A lone tryptophan sits near the N-terminus of the Sm domain of chicken (Gallus gallus) Enhancer of mRNA-decapping protein 3. Together with aliphatic side chains from nearby strands, it made up the hydrophobic surface covered by the starting nanobody. All structures and binding outcomes described here were predicted by computation, and none was measured.

Target sequence: MATDWLGSIVSINCGESLGVYQGRVSAVDQVSQTISLTRPFHNGVKCLVPEVTFRAGDITELKILEIP

Starting nanobody: QVQLVESGGGLVQPGGSLRLSCAASGFTSSDRYPMAMGWFRQAPGQGLEAVAAIIVGLGLTYYADSVKGRFTISRDNSKNTLYLQMNSLRAEDTAVYYCAARTSTTFNLNSGWDYWGQGTLVTVSS

Predicted complex (target, then binder):
Amino acid sequence: MATDWLGSIVSINCGESLGVYQGRVSAVDQVSQTISLTRPFHNGVKCLVPEVTFRAGDITELKILEIP
Amino acid sequence: QVQLVESGGGLVQPGGSLRLSCAASGFTSSDRYPMAMGWFRQAPGQGLEAVAAIIVGLGLTYYADSVKGRFTISRDNSKNTLYLQMNSLRAEDTAVYYCAARTSTTFNLNSGWDYWGQGTLVTVSS
């Protein structure tokens, strides 16, 4: 399978309570069903942590913003 | 042109298992590969319900709460075939099951599915 999306910039909508994140896809773990973003922004504000990880089940919408 | 063909439906007793298959063909180099594929179902007299989905390029999976732990979606990349393993089947799983695919750059479970199969009937009955 092509890995065009690893390294992509994406927007991840986690619903109203958790909000929207943007960042670069740094890892996908298919066993744990998680996706990690580096240099994350949350609701337009840069996150203090260098990386955030999301469970696939918590994602309501995922958009590819830029492919490497 | 894109075609999705489901198979594997049938009659099964409660507690039994079935594996549905969806053979996908017709994606060209000028179309993006499907961003996601999924299974939907429609019980008699009901609307469509999303059952499970997979984001193809990332391998992430999603399940309806009603099927979590019982159903497993998977895809054979070499054959471009989507599967739904259905275990511990219940009467309420009775429905026509549809395979669907989307090629847009946005994944949303509830909208934007561009291609649909014709469906395969699953009946769970004693």
């Amino acid at each position: 399978m092509a890995t065009d999306w690893l390294g992509s910039i994406v927007s991840i909508n986690c619903g109203e309570s958790l909000g929207v994140y943007q960042g670069r896809v740094s890892a996908v773990d298919q066993v744990s069903q998680t996706i990690s973003l580096t240099r994350p922004f949350h609701n337009g504000v840069k996150c203090l942590v260098p990386e955030v990880t999301f469970r696939a089940g918590d994602i309501t919408e995922l958009k590819i913003l830029e492919i490497p | 042109q894109v075609q999705l063909v489901e198979s594997g439906g049938g009659l099964v007793q409660p507690g039994g298992s079935l594996r549905l298959s969806c053979a996908a063909s017709g994606f060209t180099s000028s179309d993006r590969y499907p961003m996601a594929m999924g299974w939907f179902r429609q019980a008699p007299g009901q609307g469509l319900e999303a059952v499970a989905a997979i984001i193809v390029g990332l391998g992430l999976t999603y399940y309806a709460d009603s099927v979590k732990g019982r159903f497993t979606i998977s895809r054979d990349n070499s054959k471009n075939t989507l599967y739904l393993q259905m275990n511990s089947l219940r009467a309420e799983d009775t429905a026509v099951y549809y395979c669907a695919a989307r090629t847009s750059t946005t994944f949303n479970l509830n909208s934007g599915w561009d291609y649909w199969g014709q469906g395969t009937l699953v009946t769970v009955s004693s």

Numbering runs sequentially along each chain and follows no antibody scheme. At the start, the binder's CDR1 residue M35 lay against that tryptophan, target W5, and against target I64. In CDR2, L58 contacted target W5, V28, I35 and L62, L60 contacted target V28, Q33, I35 and A56, and T61 hydrogen-bonded to target Q33. CDR3 ran alongside a target strand, with T105 and F107 making backbone hydrogen bonds to target I64 and L62, respectively. Every edit below refers to the binder.

## Variant 1: Y62H

Y62H lowered predicted affinity relative to the start. The CDR2 tyrosine had rested on target A56 and hydrogen-bonded to its backbone. With histidine, the binder could not be placed reliably. A compact polar ring may be a poor partner for alanine's methyl group.

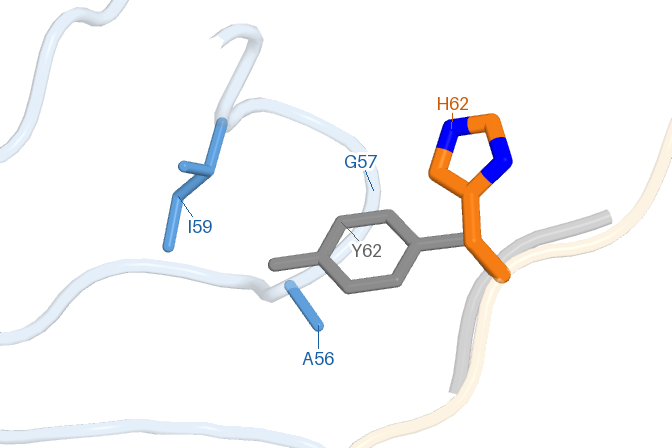
Y62H beside target A56, G57 and I59, with the old side chain in gray, the new one in orange and target residues in blue. Each close-up shows one of several predicted models, with close polar atoms joined by dashes; some don't hold up in repeat predictions, and the text doesn't count them.

## Variant 2: R32K

R32K ranked about level with the start and was not kept. In CDR1, arginine had only grazed target I67, and lysine made no consistent contact. Exchanging one positive side chain for another at the rim apparently mattered little.

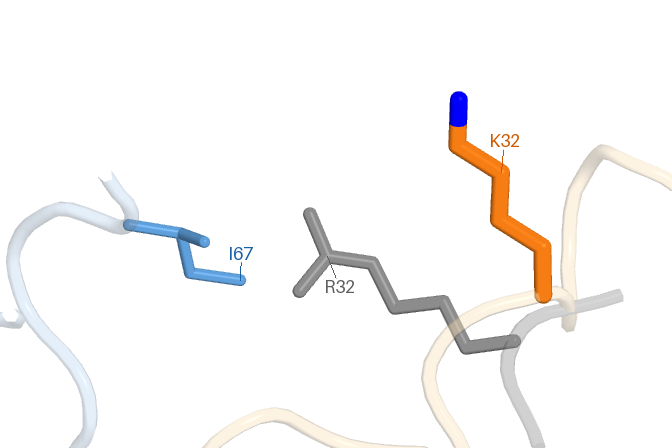
R32K near target I67.

## Variant 3: F107V

F107V was computed to be unfavorable. The CDR3 phenylalanine had paired its backbone with that of target L62, whereas the valine variant had no dependable binding geometry. Valine has the same backbone groups, so the side chain may have helped to position the loop.

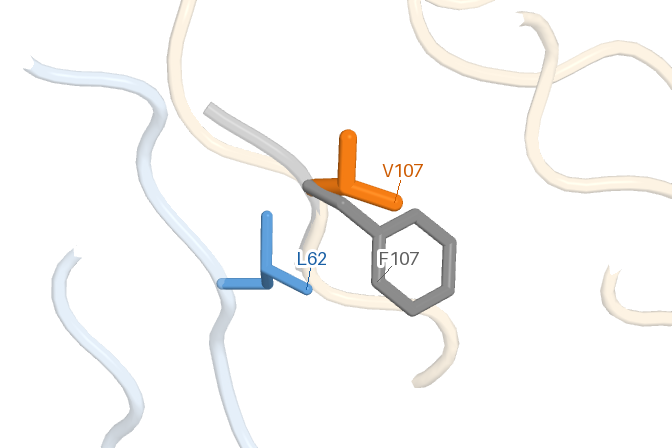
F107V next to target L62.

## Variant 4: L58M

L58M left predicted affinity essentially unchanged, and leucine stayed. Methionine preserved the contacts with target W5, I35 and L62, lost the one with V28, and added a backbone hydrogen bond to target Q30. This patch seemed to accept either of these similarly sized nonpolar side chains.

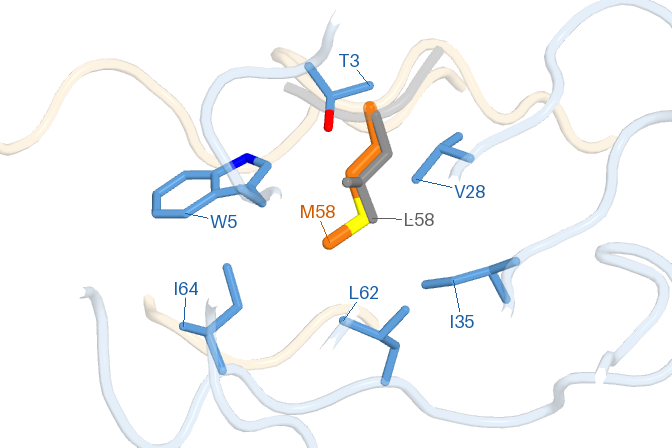
L58M among target W5, V28, I35 and L62.

## Variant 5: Y62L

Y62L was neutral in the predictions and was set aside. Leucine still leaned on target A56 but had no hydroxyl to bond to its backbone. This suggested that the tyrosine's hydrogen bond was dispensable.

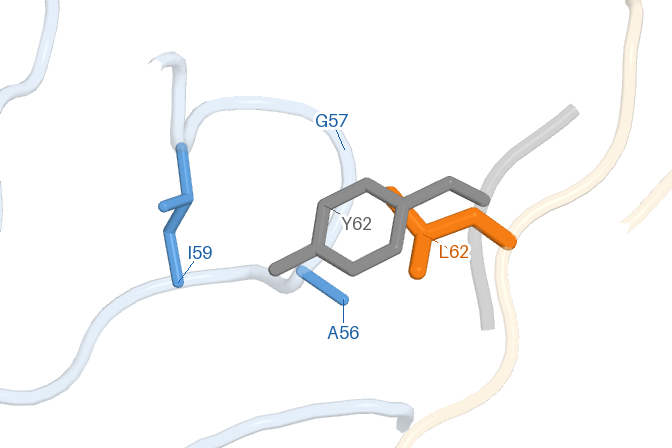
Y62L with target A56, G57 and I59.

## Variant 6: Y62V

Y62V brought a predicted gain and became the best design so far. Valine gave up the tyrosine's hydrogen bond and only brushed target A56, so the contacts did not explain the result. A small nonpolar residue here may have let the neighboring part of CDR2 settle more comfortably.

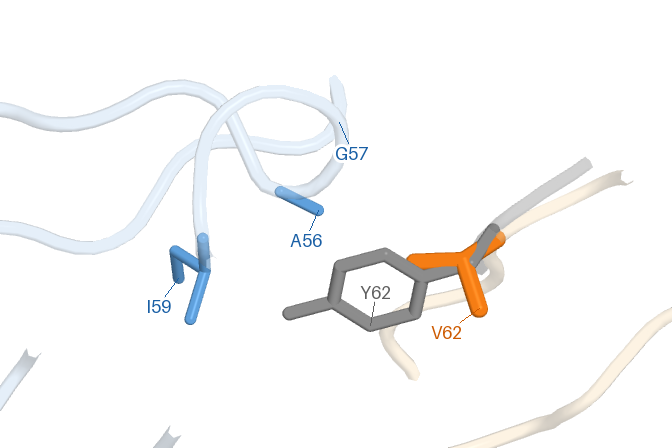
Y62V facing target A56, G57 and I59.

## Variant 7: T105L

Adding T105L to the Y62V design made no appreciable difference to its rank, and the edit was not adopted here. Leucine retained threonine's backbone hydrogen bond with target I64 and also packed against that residue. The added contact alone was not enough for a predicted gain.

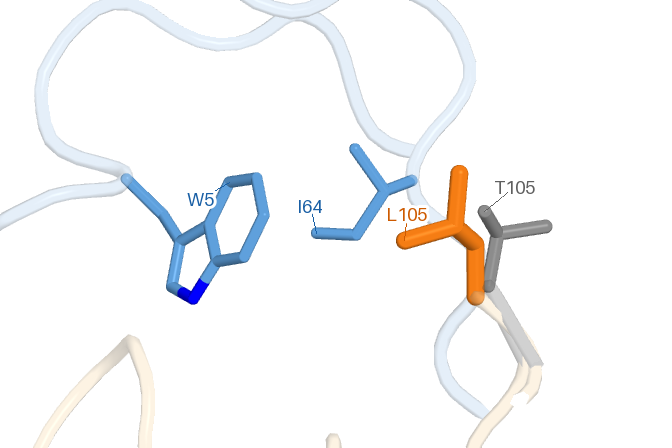
T105L beside target W5 and I64.

## Variant 8: I55L/G59H

I55L/G59H ranked lower than the Y62V design. Binder I55 had touched target W5, and binder G59 had skimmed target Q30 and Q33, but the edited complex was too uncertain to interpret. Either reshaped packing at the tryptophan or the loss of a flexible glycine could have disturbed CDR2.

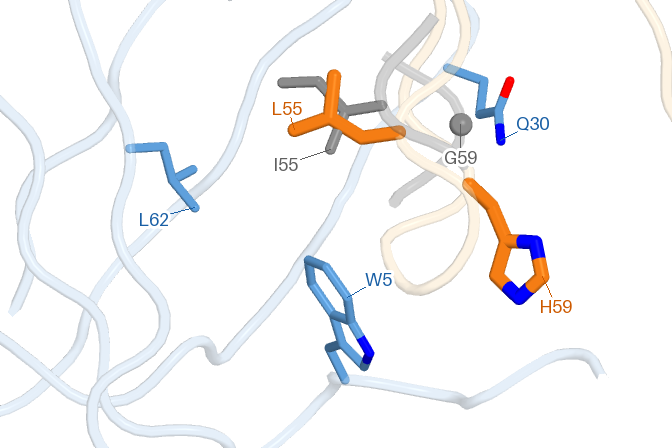
I55L/G59H with target W5, Q30 and L62.

## Variant 9: L60I

L60I caused a large predicted loss. Leucine had nestled among target V28, Q33, I35 and A56, and with isoleucine no trustworthy pose emerged. These residues have the same size, but isoleucine branches closer to the backbone, so shape probably mattered here as well as hydrophobicity.

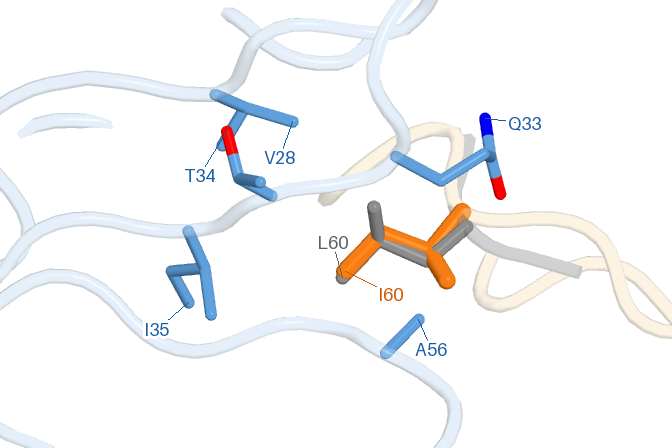
L60I among target V28, Q33, I35 and A56.

## Variant 10: G57L

With G57L, predicted affinity was lower. The binder's glycine had lain in glancing contact with target T3, D4 and W5, while the leucine variant's placement was unresolved. There may have been little room for a side chain, or the loop may have needed backbone angles that favor glycine.

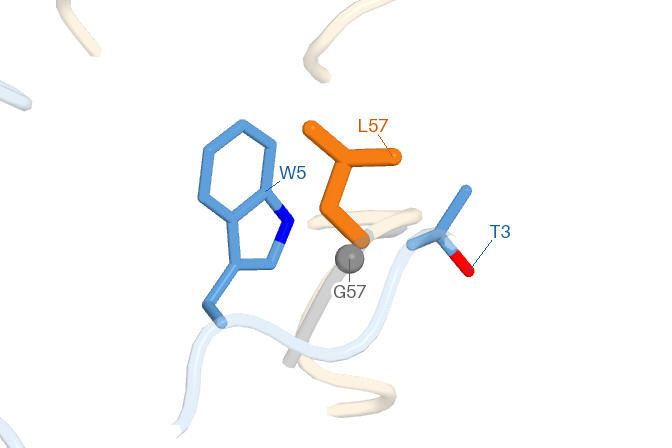
G57L near target T3 and W5.

## Variant 11: M35E/L58A

The pair M35E/L58A was computed to be unfavorable. Binder M35 had covered target W5 and I64, and binder L58 had met target W5, V28 and L62. The variant yielded no reliable contacts to compare. Putting a charge on a nonpolar surface and trimming a leucine were both plausible costs, but their effects could not be separated.

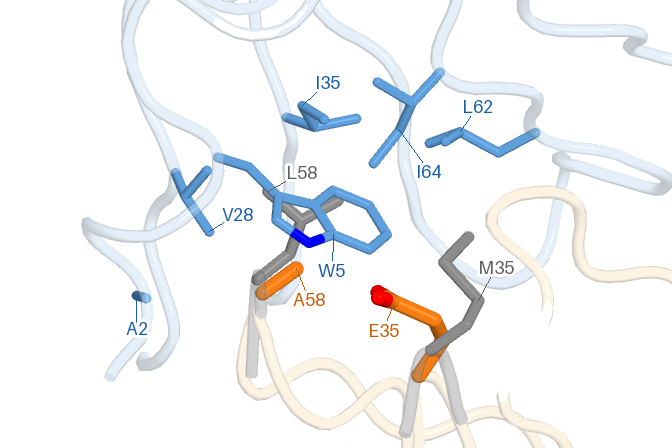
M35E/L58A with target W5, V28, I35, L62 and I64.

## Variant 12: F107W

F107W ranked far lower than the best design so far. Where phenylalanine had allowed backbone pairing with target L62, tryptophan left the binding mode in doubt. Since valine had also ranked lower, the position seemed sensitive to size or shape in both directions.

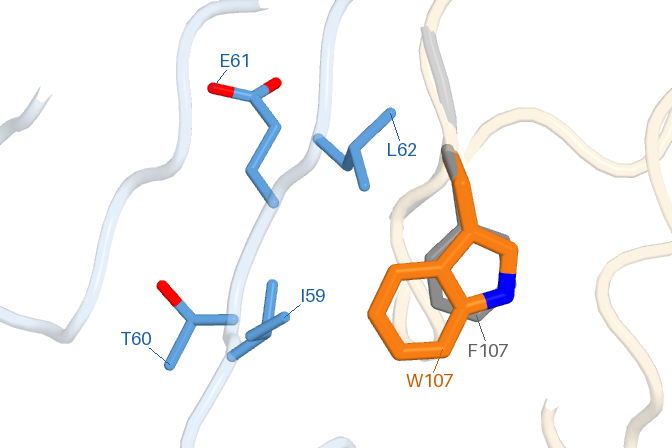
F107W along target I59, T60, E61 and L62.

## Variant 13: Y33V/F107H

Predicted affinity was much lower for Y33V/F107H. Binder Y33 had contacted target M1, and binder F107 had bonded to the backbone of target L62. No convincing complex was modelled after the edits. The loss fitted the earlier sensitivity of position 107, although Y33V could have contributed.

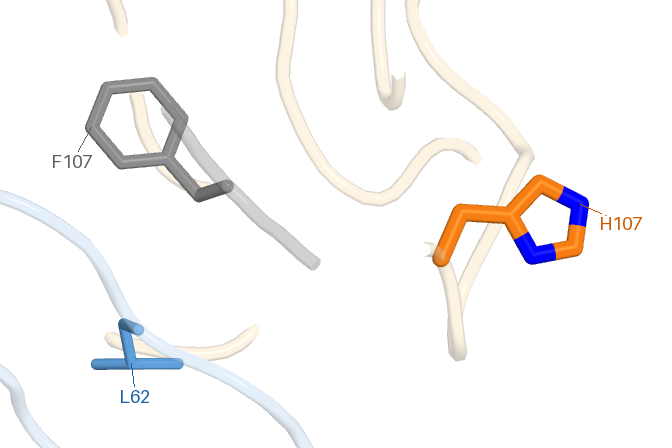
F107H near target L62, with the variant laid onto the earlier design's pose.

## Variant 14: Y33F/L60Y

Y33F/L60Y was computed to be strongly unfavorable. It removed a hydroxyl from the ring touching target M1 and put a bulky aromatic where leucine had met target V28, Q33, I35 and A56. The new pose was uncertain. Given L60I, a poor fit at position 60 seemed likely, but neither edit was tested alone.

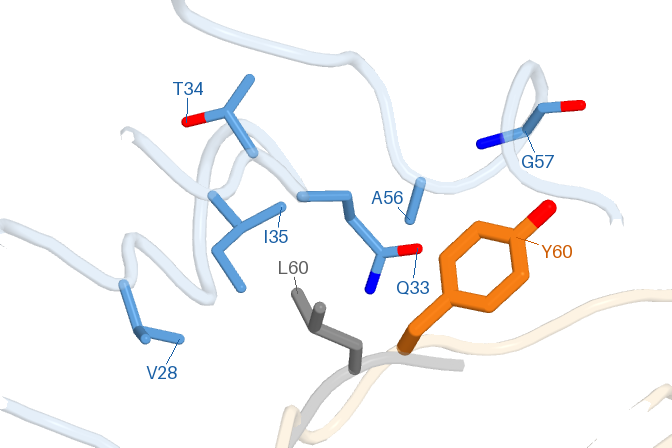
L60Y among target V28, Q33, I35 and A56.

## Variant 15: T106W

T106W produced a steep predicted loss. Threonine had sat against target E61 and K63, between the two CDR3 residues that bonded to the target's backbone. The tryptophan variant could not be positioned with confidence, perhaps because its large ring hindered that close pairing.

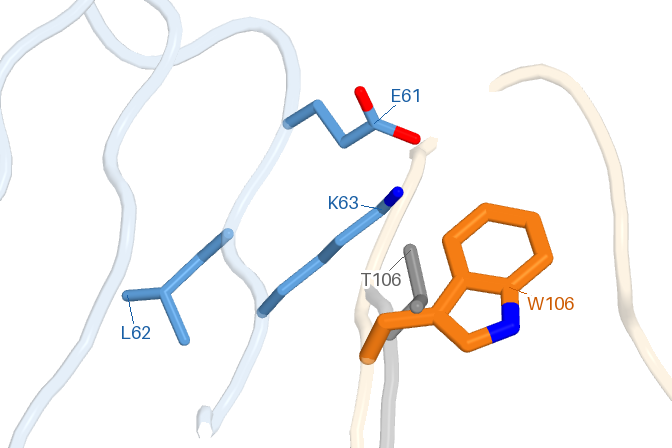
T106W beside target E61, L62 and K63.

## Variant 16: T105L/N108T

T105L/N108T ranked higher than the Y62V design, and both edits were carried forward. Binder L105 again added packing against target I64 while keeping the backbone bond. At position 108, asparagine's hydrogen bond to target E61 gave way to a packing contact from threonine. Because T105L alone had been neutral, the gain presumably came from N108T or from the combination.

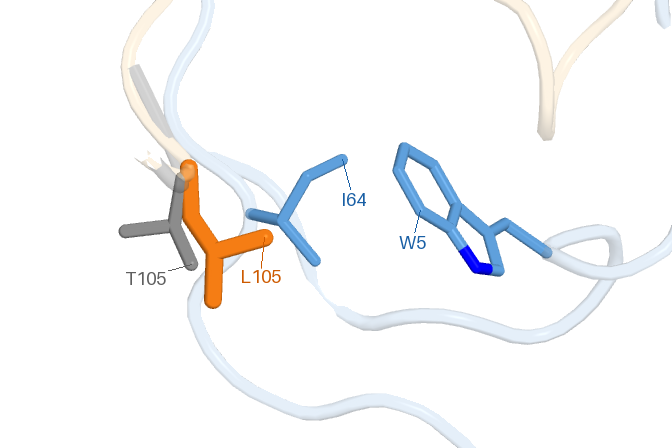
T105L, one edit of the pair, against target W5 and I64.

## Variant 17: M35F

M35F raised predicted affinity further and joined the best design so far. In the preceding design, methionine had contacted only target W5, whereas phenylalanine reached both W5 and I64. A broad, rigid ring plausibly covered this nonpolar surface better.

Other contacts shifted too. Binder Y33 gained a hydrogen bond to target D4, binder L58 reached target I35, and binder G59 formed a backbone hydrogen bond to target Q33. Binder T108 lost its contact with target E61.

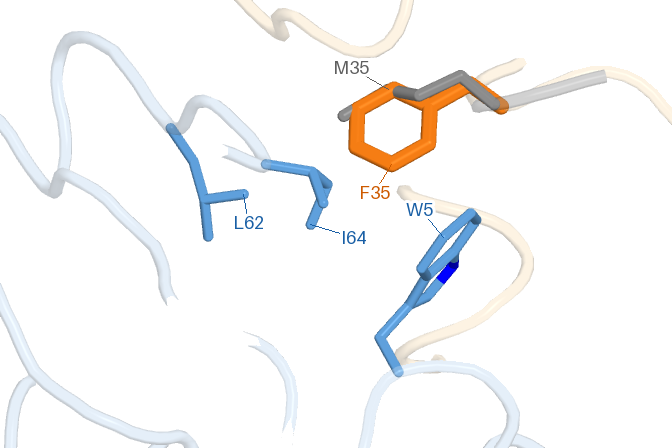
M35F with target W5, L62 and I64.

## Variant 18: L105I

L105I ranked far below the design that had just acquired M35F. Both isomers lay against target W5 and I64 and made the backbone bond with I64, so the contacts offered no explanation. Branching near the backbone was not a sufficient reason either, since threonine shares that feature and had earlier matched leucine.

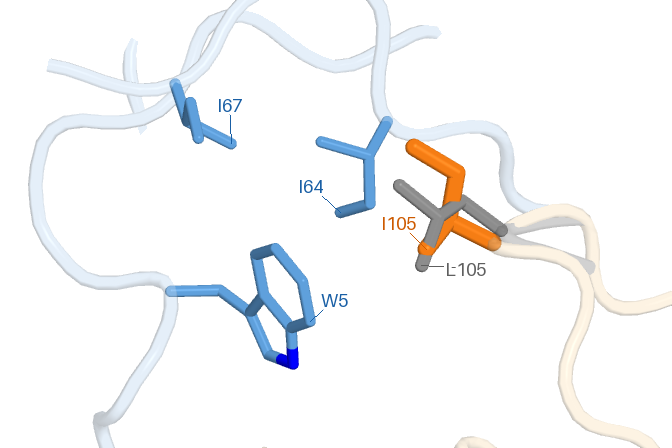
L105I near target W5, I64 and I67.

## Variant 19: V62W/F107W

V62W/F107W gave a large predicted loss. Binder W62 had no stable contact where valine had brushed target A56. Binder W107 kept the backbone bond with target L62 and added packing against target I59, T60 and E61. Elsewhere, binder T108 regained its contact with target E61, while binder L58 lost target I35. The added contacts did not account for the result, but it agreed with that of F107W alone, and the share due to V62W remained unknown.

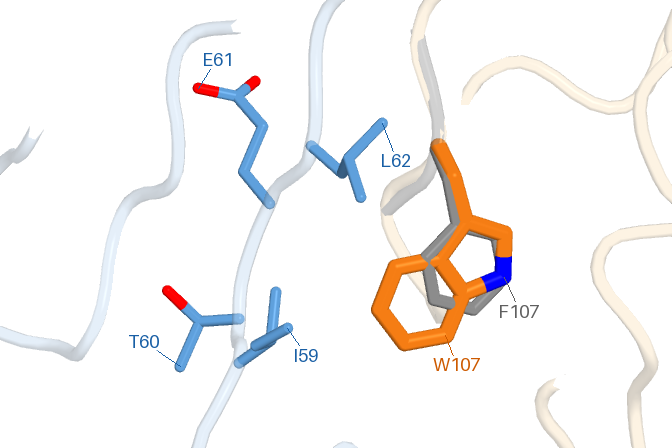
F107W, one edit of the pair, beside target I59, T60, E61 and L62.

## The final design and what the predictions favored

The best design overall was variant 17, which carried M35F/Y62V/T105L/N108T. It ranked far higher than the start, and its interface was predicted with moderate confidence.

Final sequence: QVQLVESGGGLVQPGGSLRLSCAASGFTSSDRYPFAMGWFRQAPGQGLEAVAAIIVGLGLTVYADSVKGRFTISRDNSKNTLYLQMNSLRAEDTAVYYCAARTSLTFTLNSGWDYWGQGTLVTVSS

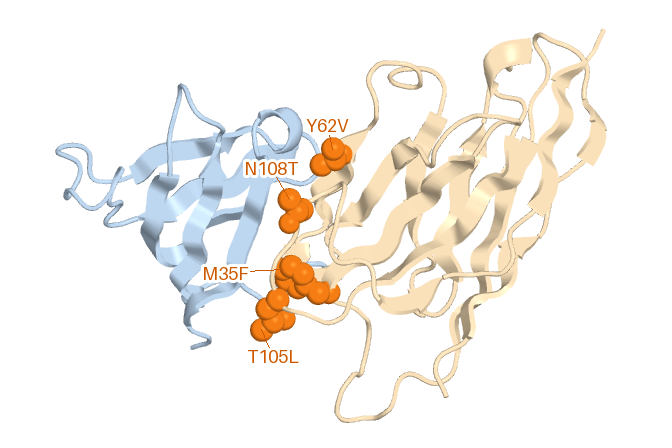
The whole final complex, with the target in pale blue, the binder in pale orange and the side chains that differ from the start as orange spheres.

The predictions favored well-shaped nonpolar cover for target W5 and its neighbors. On the binder, that meant phenylalanine at 35 over target W5 and I64, leucine or methionine at 58, and leucine at 60 against target V28, I35 and A56. Hydrogen bonds bordered this core, from binder Y33 and G57 to target D4 and from binder G59 and T61 to target Q33. At the peripheral binder position 62, a small valine was preferred to the larger residues tried.

Along the target strand from E61 to I64, the predictions favored CDR3 backbone pairing, with leucine at 105, a compact threonine at 106 and phenylalanine at 107. The leucine's predicted benefit appeared only together with threonine at 108.

The binder changes to avoid, by the same predictions, were isoleucine at 60 or 105, bulk at 57 or 106, and every tested replacement of F107. Evidence against a charge at 35, alanine at 58, tyrosine at 60 or edits at 33, 55 and 59 was less direct, because it came only from paired edits.